# Replacements in an antibody Fv against an Actinomycetes methyltransferase type 11 domain-containing protein

Target sequence: MSVRHRLFAAMYDTLSASVERRELSPRRARLLSPLAGTVVDVGAGTGANLRHFRHADRVILVEPDPYMRARLRARLGESPVPVEVSDADAEHLPLPDGTADAVVFTLVLCSVPDQRLALLEARRVLKPGGTLAVLEHVRGQGRAARWQDRLDGLWGRCVAPGCHLNRNTVASIGEGGFEFTEVSRLEAPAVALATPIIAGTAVKRSEP

Starting Fv, numbered sequentially along each chain: VH: QVQLQESGAEVMKPGASVKISCKATGYDSTFYLREWVKQRPGHGLEWIGEILPIFSIAYYNEKFKGKATFTADTSSNTAYMQLSSLTSEDSAVYYCARSTSGFDYWGQGTTLTVSS VL: DIELTQSPATLSVTPGDSVSLSCRASQSVSNFLHWYQQKSHESPRLLIKYASTLESGIPSRFSGSGSGTDFTLSINSVETEDFGMYFCQQIYGDEITFGGGTKLEIK

All structures and binding changes described here were computed predictions rather than measurements.

## 1. Heavy F55I and light I91L

Heavy Phe55 lay against the target's Arg4, His5, Phe8 and Leu154, while light Ile91 grazed its Arg143. (Residues not labelled heavy or light are the target's.) The mutant was predicted to be neutral for binding, so the starting design remained the parent. Heavy Ile55 contacted Leu151 instead, perhaps a compensating hydrophobic contact. Light Leu91 stayed peripheral, and light Tyr92 lost its backbone hydrogen bond to Arg143.

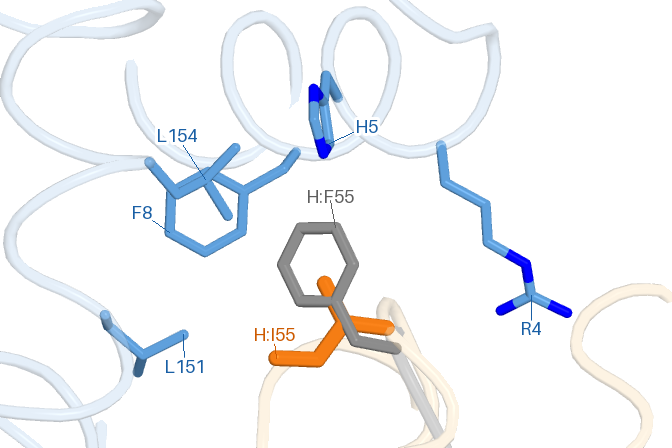
Heavy F55I near Arg4, His5, Phe8, Leu151 and Leu154, with the old side chain gray, the new one orange and the target blue. Only one of the repeated predictions is pictured each time, with dashes for its possible hydrogen bonds; the text follows the consensus of the predictions, so the two can differ.

## 2. Heavy L33W/F55Y/Y59D and light Y92L

Heavy Leu33 touched Trp147 and Val191, heavy Phe55 the patch around Phe8, heavy Tyr59 Arg146 and Arg150, and light Tyr92 Gln141 through Arg143. Binding was expected to be far weaker than the parent's. No reliable pose emerged; crowding by tryptophan was one possible cause.

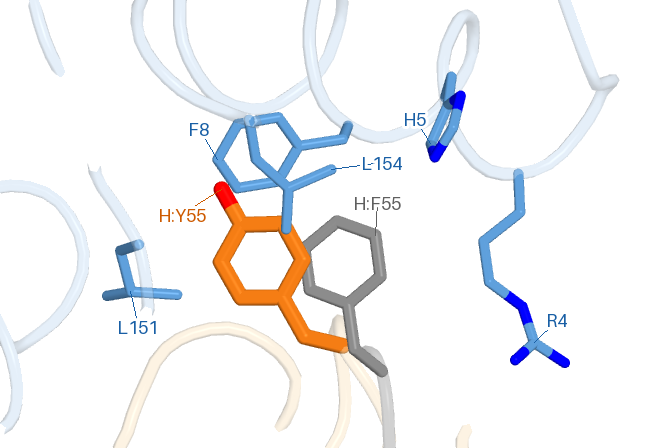
Heavy F55Y, overlaid on the parent's pose, near Arg4, Phe8 and Leu154.

## 3. Heavy F31I/L52M/F55I/S99L

Heavy Phe31 contacted Phe8, Met11, Leu15 and Ala192 and made a backbone hydrogen bond with Val191. Heavy Leu52 touched Trp147, Leu151 and Val191, heavy Phe55 adjoined Phe8, and heavy Ser99 hydrogen-bonded to Arg143. The target was predicted to be bound less well than by the parent. The pose was uncertain, although leucine could not have replaced the serine hydroxyl.

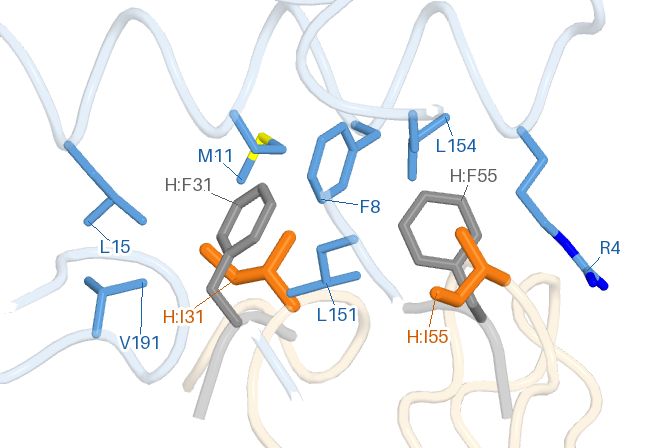
Heavy F31I/F55I near Phe8, Met11, Leu15 and Leu154.

## 4. Heavy F31V/Y32L

Heavy Phe31 reached from Phe8 to the Val191 loop, and heavy Tyr32 rested on Ala190. Predicted affinity increased, and this mutant became the parent. Heavy Val31 retained only Phe8 and Met11, and heavy Leu32 brushed Ala192. Heavy Leu33 and Leu52 gained contact with Ala192, and heavy Glu50 with Arg143. Removing two aromatic rings may have let the target loop settle closer.

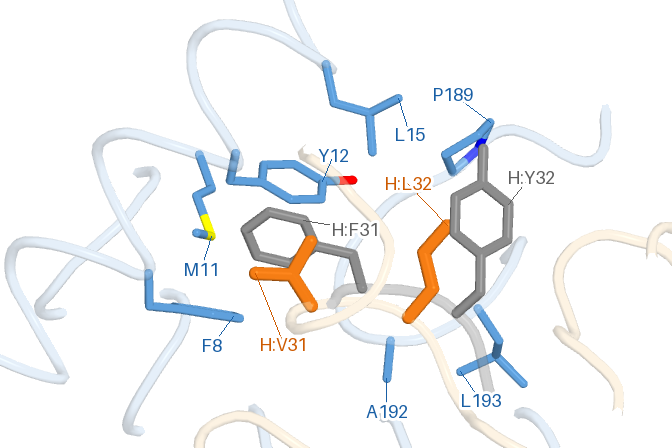
Heavy F31V/Y32L near Phe8, Met11, Leu15 and Ala192.

## 5. Heavy E35W/S99G

Both original residues engaged Arg143, heavy Glu35 through a salt bridge and heavy Ser99 through a hydrogen bond. The replacements were expected to lower affinity sharply. No dependable pose was obtained, plausibly because the arginine lost two polar partners and faced a bulky ring.

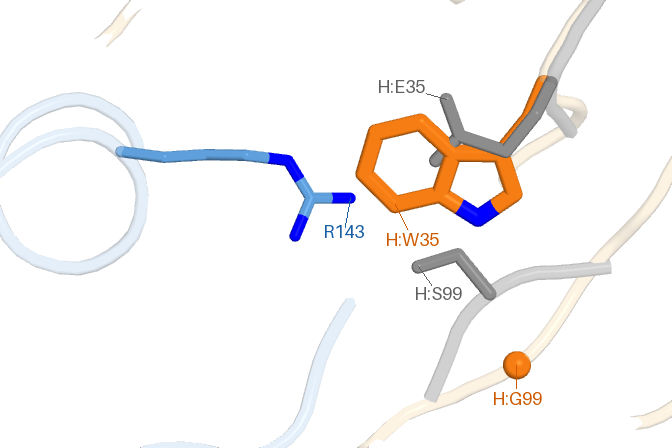
Heavy E35W/S99G, overlaid on the parent's pose, near Arg143.

## 6. Heavy L52F/I54V

Heavy Leu52 sat among Trp147, Leu151 and Ala192. Heavy Ile54 touched Leu7 and Phe8, and its backbone hydrogen-bonded to Arg4. The pair was predicted to be strongly destabilizing for binding, and the complex could not be placed confidently. Both positions stayed hydrophobic, suggesting that shape mattered as well.

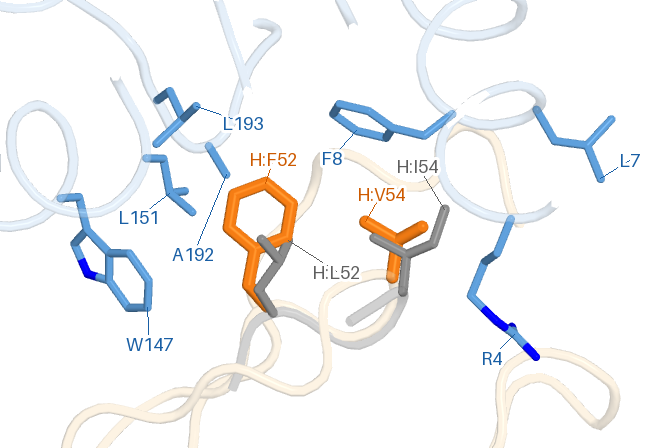
Heavy L52F/I54V near Leu7, Phe8, Trp147 and Leu151.

## 7. Heavy V31G and light Y92L

Heavy Val31 contacted Phe8 and Met11, and light Tyr92 contacted Gln141. Binding was expected to be stronger than the parent's, and both replacements were carried forward. Heavy Gly31 gave up its packing but formed a backbone hydrogen bond with Ala192. Light Leu92 kept Gln141 and bonded to the Arg143 backbone. The heavy Ala58 backbone gained a bond to Arg150, while heavy Glu50 lost packing against Arg143. The added hydrogen bonds may have outweighed the lost packing.

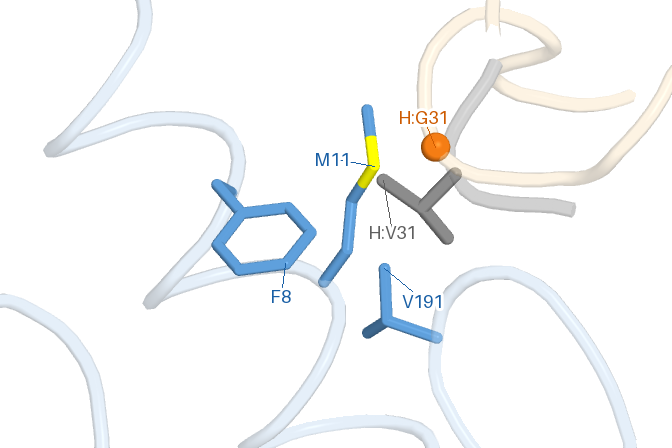
Heavy V31G near Phe8, Met11 and Val191.

## 8. Heavy E50D/F55I

Heavy Glu50 formed salt bridges with Arg143 and Arg146 and hydrogen-bonded to Trp147; heavy Phe55 covered Arg4, His5, Phe8 and Leu154. The mutant was predicted to bind far less well than the parent. Heavy Asp50 lost the Arg146 bridge and the Trp147 bond, and heavy Ile55 kept only Phe8 and Leu154. Since F55I had appeared in a neutral mutant, the shorter reach of aspartate was the likelier cause, though it was not tested alone.

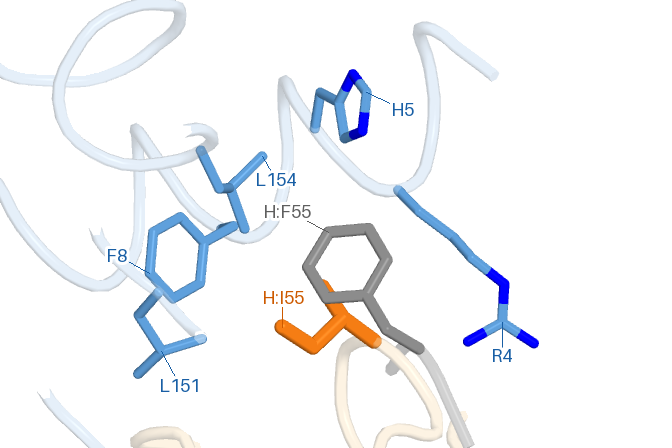
Heavy F55I near Arg4, His5, Phe8 and Leu154.

## 9. Heavy I57L/T100E and light I91T/L92Y

Heavy Ile57 touched Trp147, and heavy Thr100 bonded to the Ala194 backbone. Light Ile91 grazed Arg143, while light Leu92 engaged Gln141 and Arg143. Predicted affinity decreased. Three positions kept their contacts, but heavy Glu100 found no stable partner. Heavy Leu33 and Leu52 also lost Ala192, and heavy Ile54 lost Leu7, suggesting a looser fit, particularly against the target loop.

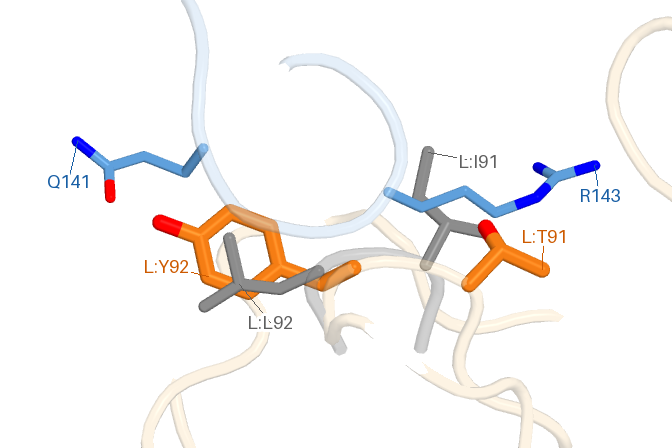
Light I91T/L92Y near Gln141 and Arg143.

## 10. Heavy D28N/Y59R

Heavy Asp28 lay against Met11, and heavy Tyr59 against Arg146. The replacements were expected to lower affinity greatly. Heavy Asn28 kept its contact, whereas heavy Arg59 packed against Trp147 and brought positive charge close to Arg143. Arg146 lost its salt bridge with heavy Glu50 and its bond to the light Asp94 backbone. Repulsion probably disturbed this network.

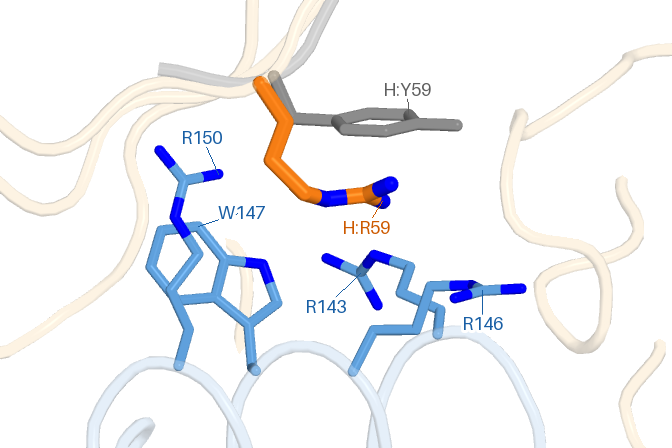
Heavy Y59R near Arg143, Arg146, Trp147 and Arg150.

## 11. Heavy G31T/L32D/S101H and light Y50L

Heavy Gly31 bonded to Ala192, heavy Leu32 skimmed Ala190 and Ala192, and heavy Ser101 skimmed Glu187, Pro189 and Ala194. Light Tyr50 rested on Glu187. The mutant was predicted to be strongly destabilizing for binding. Heavy Thr31 kept the bond and added Phe8, and heavy His101 engaged Glu187 and Pro189. However, light Leu50 made no lasting contact, and heavy Ala58 lost its Arg150 bond. Placing heavy Asp32 beside a nonpolar loop may also have been costly.

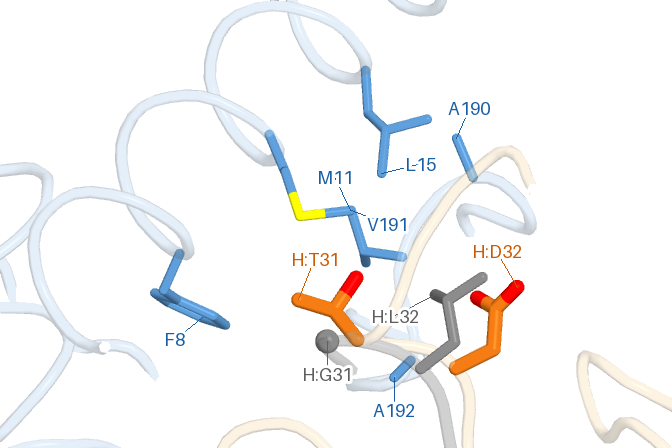
Heavy G31T/L32D near Phe8, Ala190 and Ala192.

## 12. Heavy G31V/I57L and light I91L/I96P

Heavy Gly31 offered only its backbone bond to Ala192, and heavy Ile57 touched Trp147. Light Ile96 contacted Arg143, which light Ile91 merely grazed. Binding was expected to be stronger than the parent's, and all four replacements were retained. Heavy Val31 now combined the Ala192 bond with packing against Phe8 and Met11, and the other three kept their contacts. Heavy Glu50 regained packing against Arg143, while heavy Ile54 lost packing against Arg4. Valine's dual role offered a plausible explanation, although no replacement was isolated.

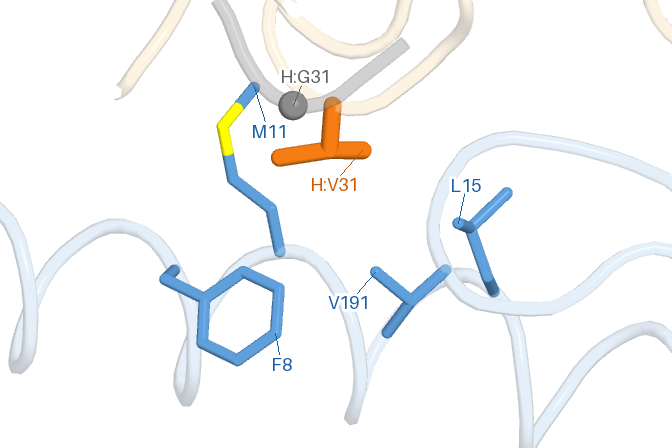
Heavy G31V near Phe8, Met11, Leu15 and Val191.

## 13. Heavy D28E/T30Y/V31A/L32I

Heavy Asp28 and Thr30 brushed Met11, heavy Val31 engaged Phe8, Met11 and Ala192, and heavy Leu32 brushed Ala190 and Ala192. The target was predicted to be bound less well than by the parent. Heavy Tyr30 gained contacts with Leu7 and Met11, but heavy Glu28 had no steady partner and heavy Ile32 remained marginal. Heavy Ala31 lost the Ala192 bond and heavy Leu33 lost Leu193, so weaker loop contact may have outweighed the gains.

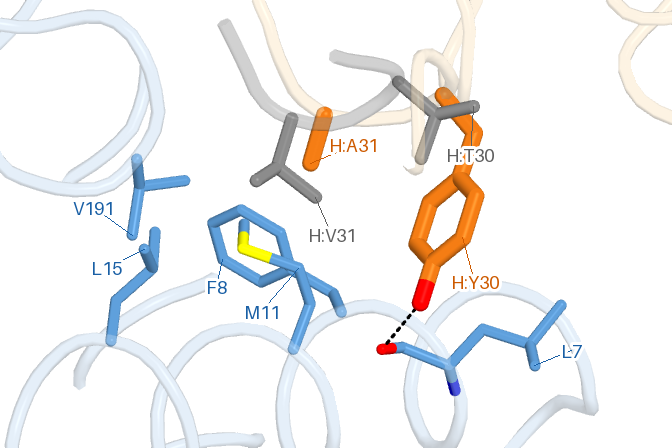
Heavy T30Y/V31A near Leu7, Phe8 and Met11.

## 14. Heavy F55R/S101V

Heavy Phe55 contacted Arg4, His5, Phe8 and Leu154, whereas heavy Ser101 scarcely reached Ala194. Predicted affinity fell steeply, and no trustworthy pose remained. Arginine was probably ill suited to a hydrophobic patch bordered by Arg4.

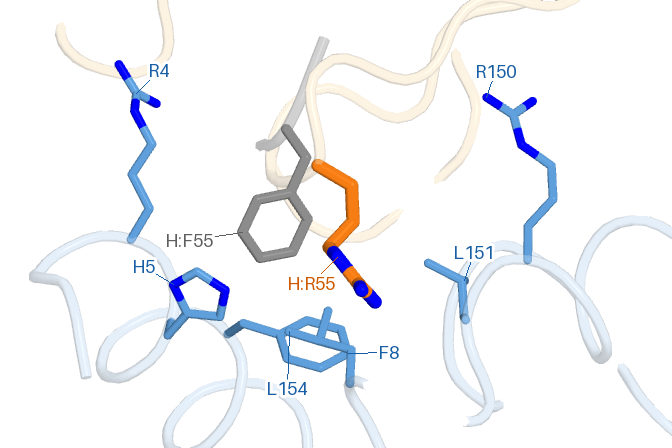
Heavy F55R, overlaid on the parent's pose, near Arg4, Phe8, Arg150 and Leu154.

## 15. Heavy V31S/E50K/L57R and light L91N

Heavy Val31 engaged Phe8, Met11 and Ala192, and heavy Glu50 bridged Arg143 and Arg146. Heavy Leu57 touched Trp147, and light Leu91 grazed Arg143. The replacements were expected to lower affinity severely. The pose was unresolved, but exchanging an acid for lysine and adding arginine near the target's arginines probably caused repulsion.

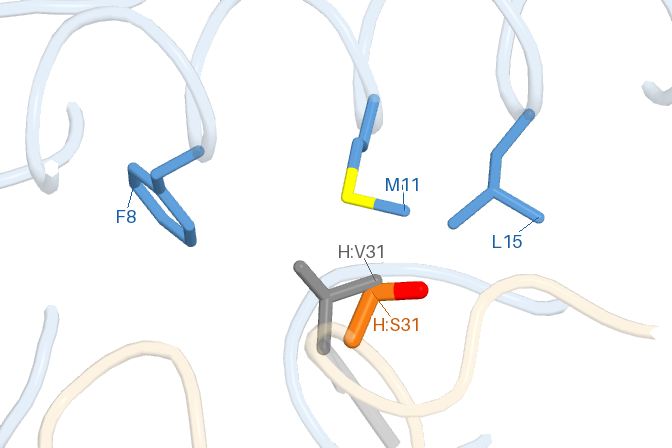
Heavy V31S, overlaid on the parent's pose, near Phe8, Met11 and Leu15.

## Preferences of the target

Mutant 12 was the best design, carrying heavy F31V/Y32L/I57L and light I91L/Y92L/I96P. It had a confidently modelled interface and was predicted to bind far better than the starting design.

Final sequence: VH: QVQLQESGAEVMKPGASVKISCKATGYDSTVLLREWVKQRPGHGLEWIGEILPIFSLAYYNEKFKGKATFTADTSSNTAYMQLSSLTSEDSAVYYCARSTSGFDYWGQGTTLTVSS VL: DIELTQSPATLSVTPGDSVSLSCRASQSVSNFLHWYQQKSHESPRLLIKYASTLESGIPSRFSGSGSGTDFTLSINSVETEDFGMYFCQQLLGDEPTFGGGTKLEIK

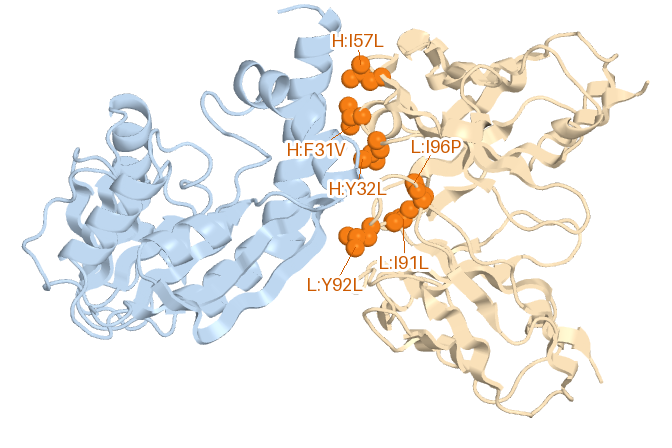
The final complex, with the target pale blue, the binder pale orange and side chains differing from the start as orange spheres.

The predictions favored acidic and polar partners for the target's arginines: heavy Glu35 and Ser99 for Arg143, and heavy Glu50, long enough to reach Arg143, Arg146 and Trp147. They also favored hydrophobic side chains at heavy 33, 52, 54, 55 and 57, covering the surface around Phe8, Trp147, Leu151 and Leu154. Against the Ala192 loop, the best design used valine and leucine at heavy 31 and 32 in place of aromatics, with backbone hydrogen bonds from heavy 31 and 33. Light Tyr50, Leu92, Asp94 and Pro96 added contacts with Glu187 and the Gln141–Arg146 segment.

The predictions disfavored mutants with positive charge at heavy 50, 55, 57 or 59, a shortened acid at heavy 50, or large rings at heavy 33, 35 or 52. Because every mutant combined replacements, these preferences for individual positions remained inferences.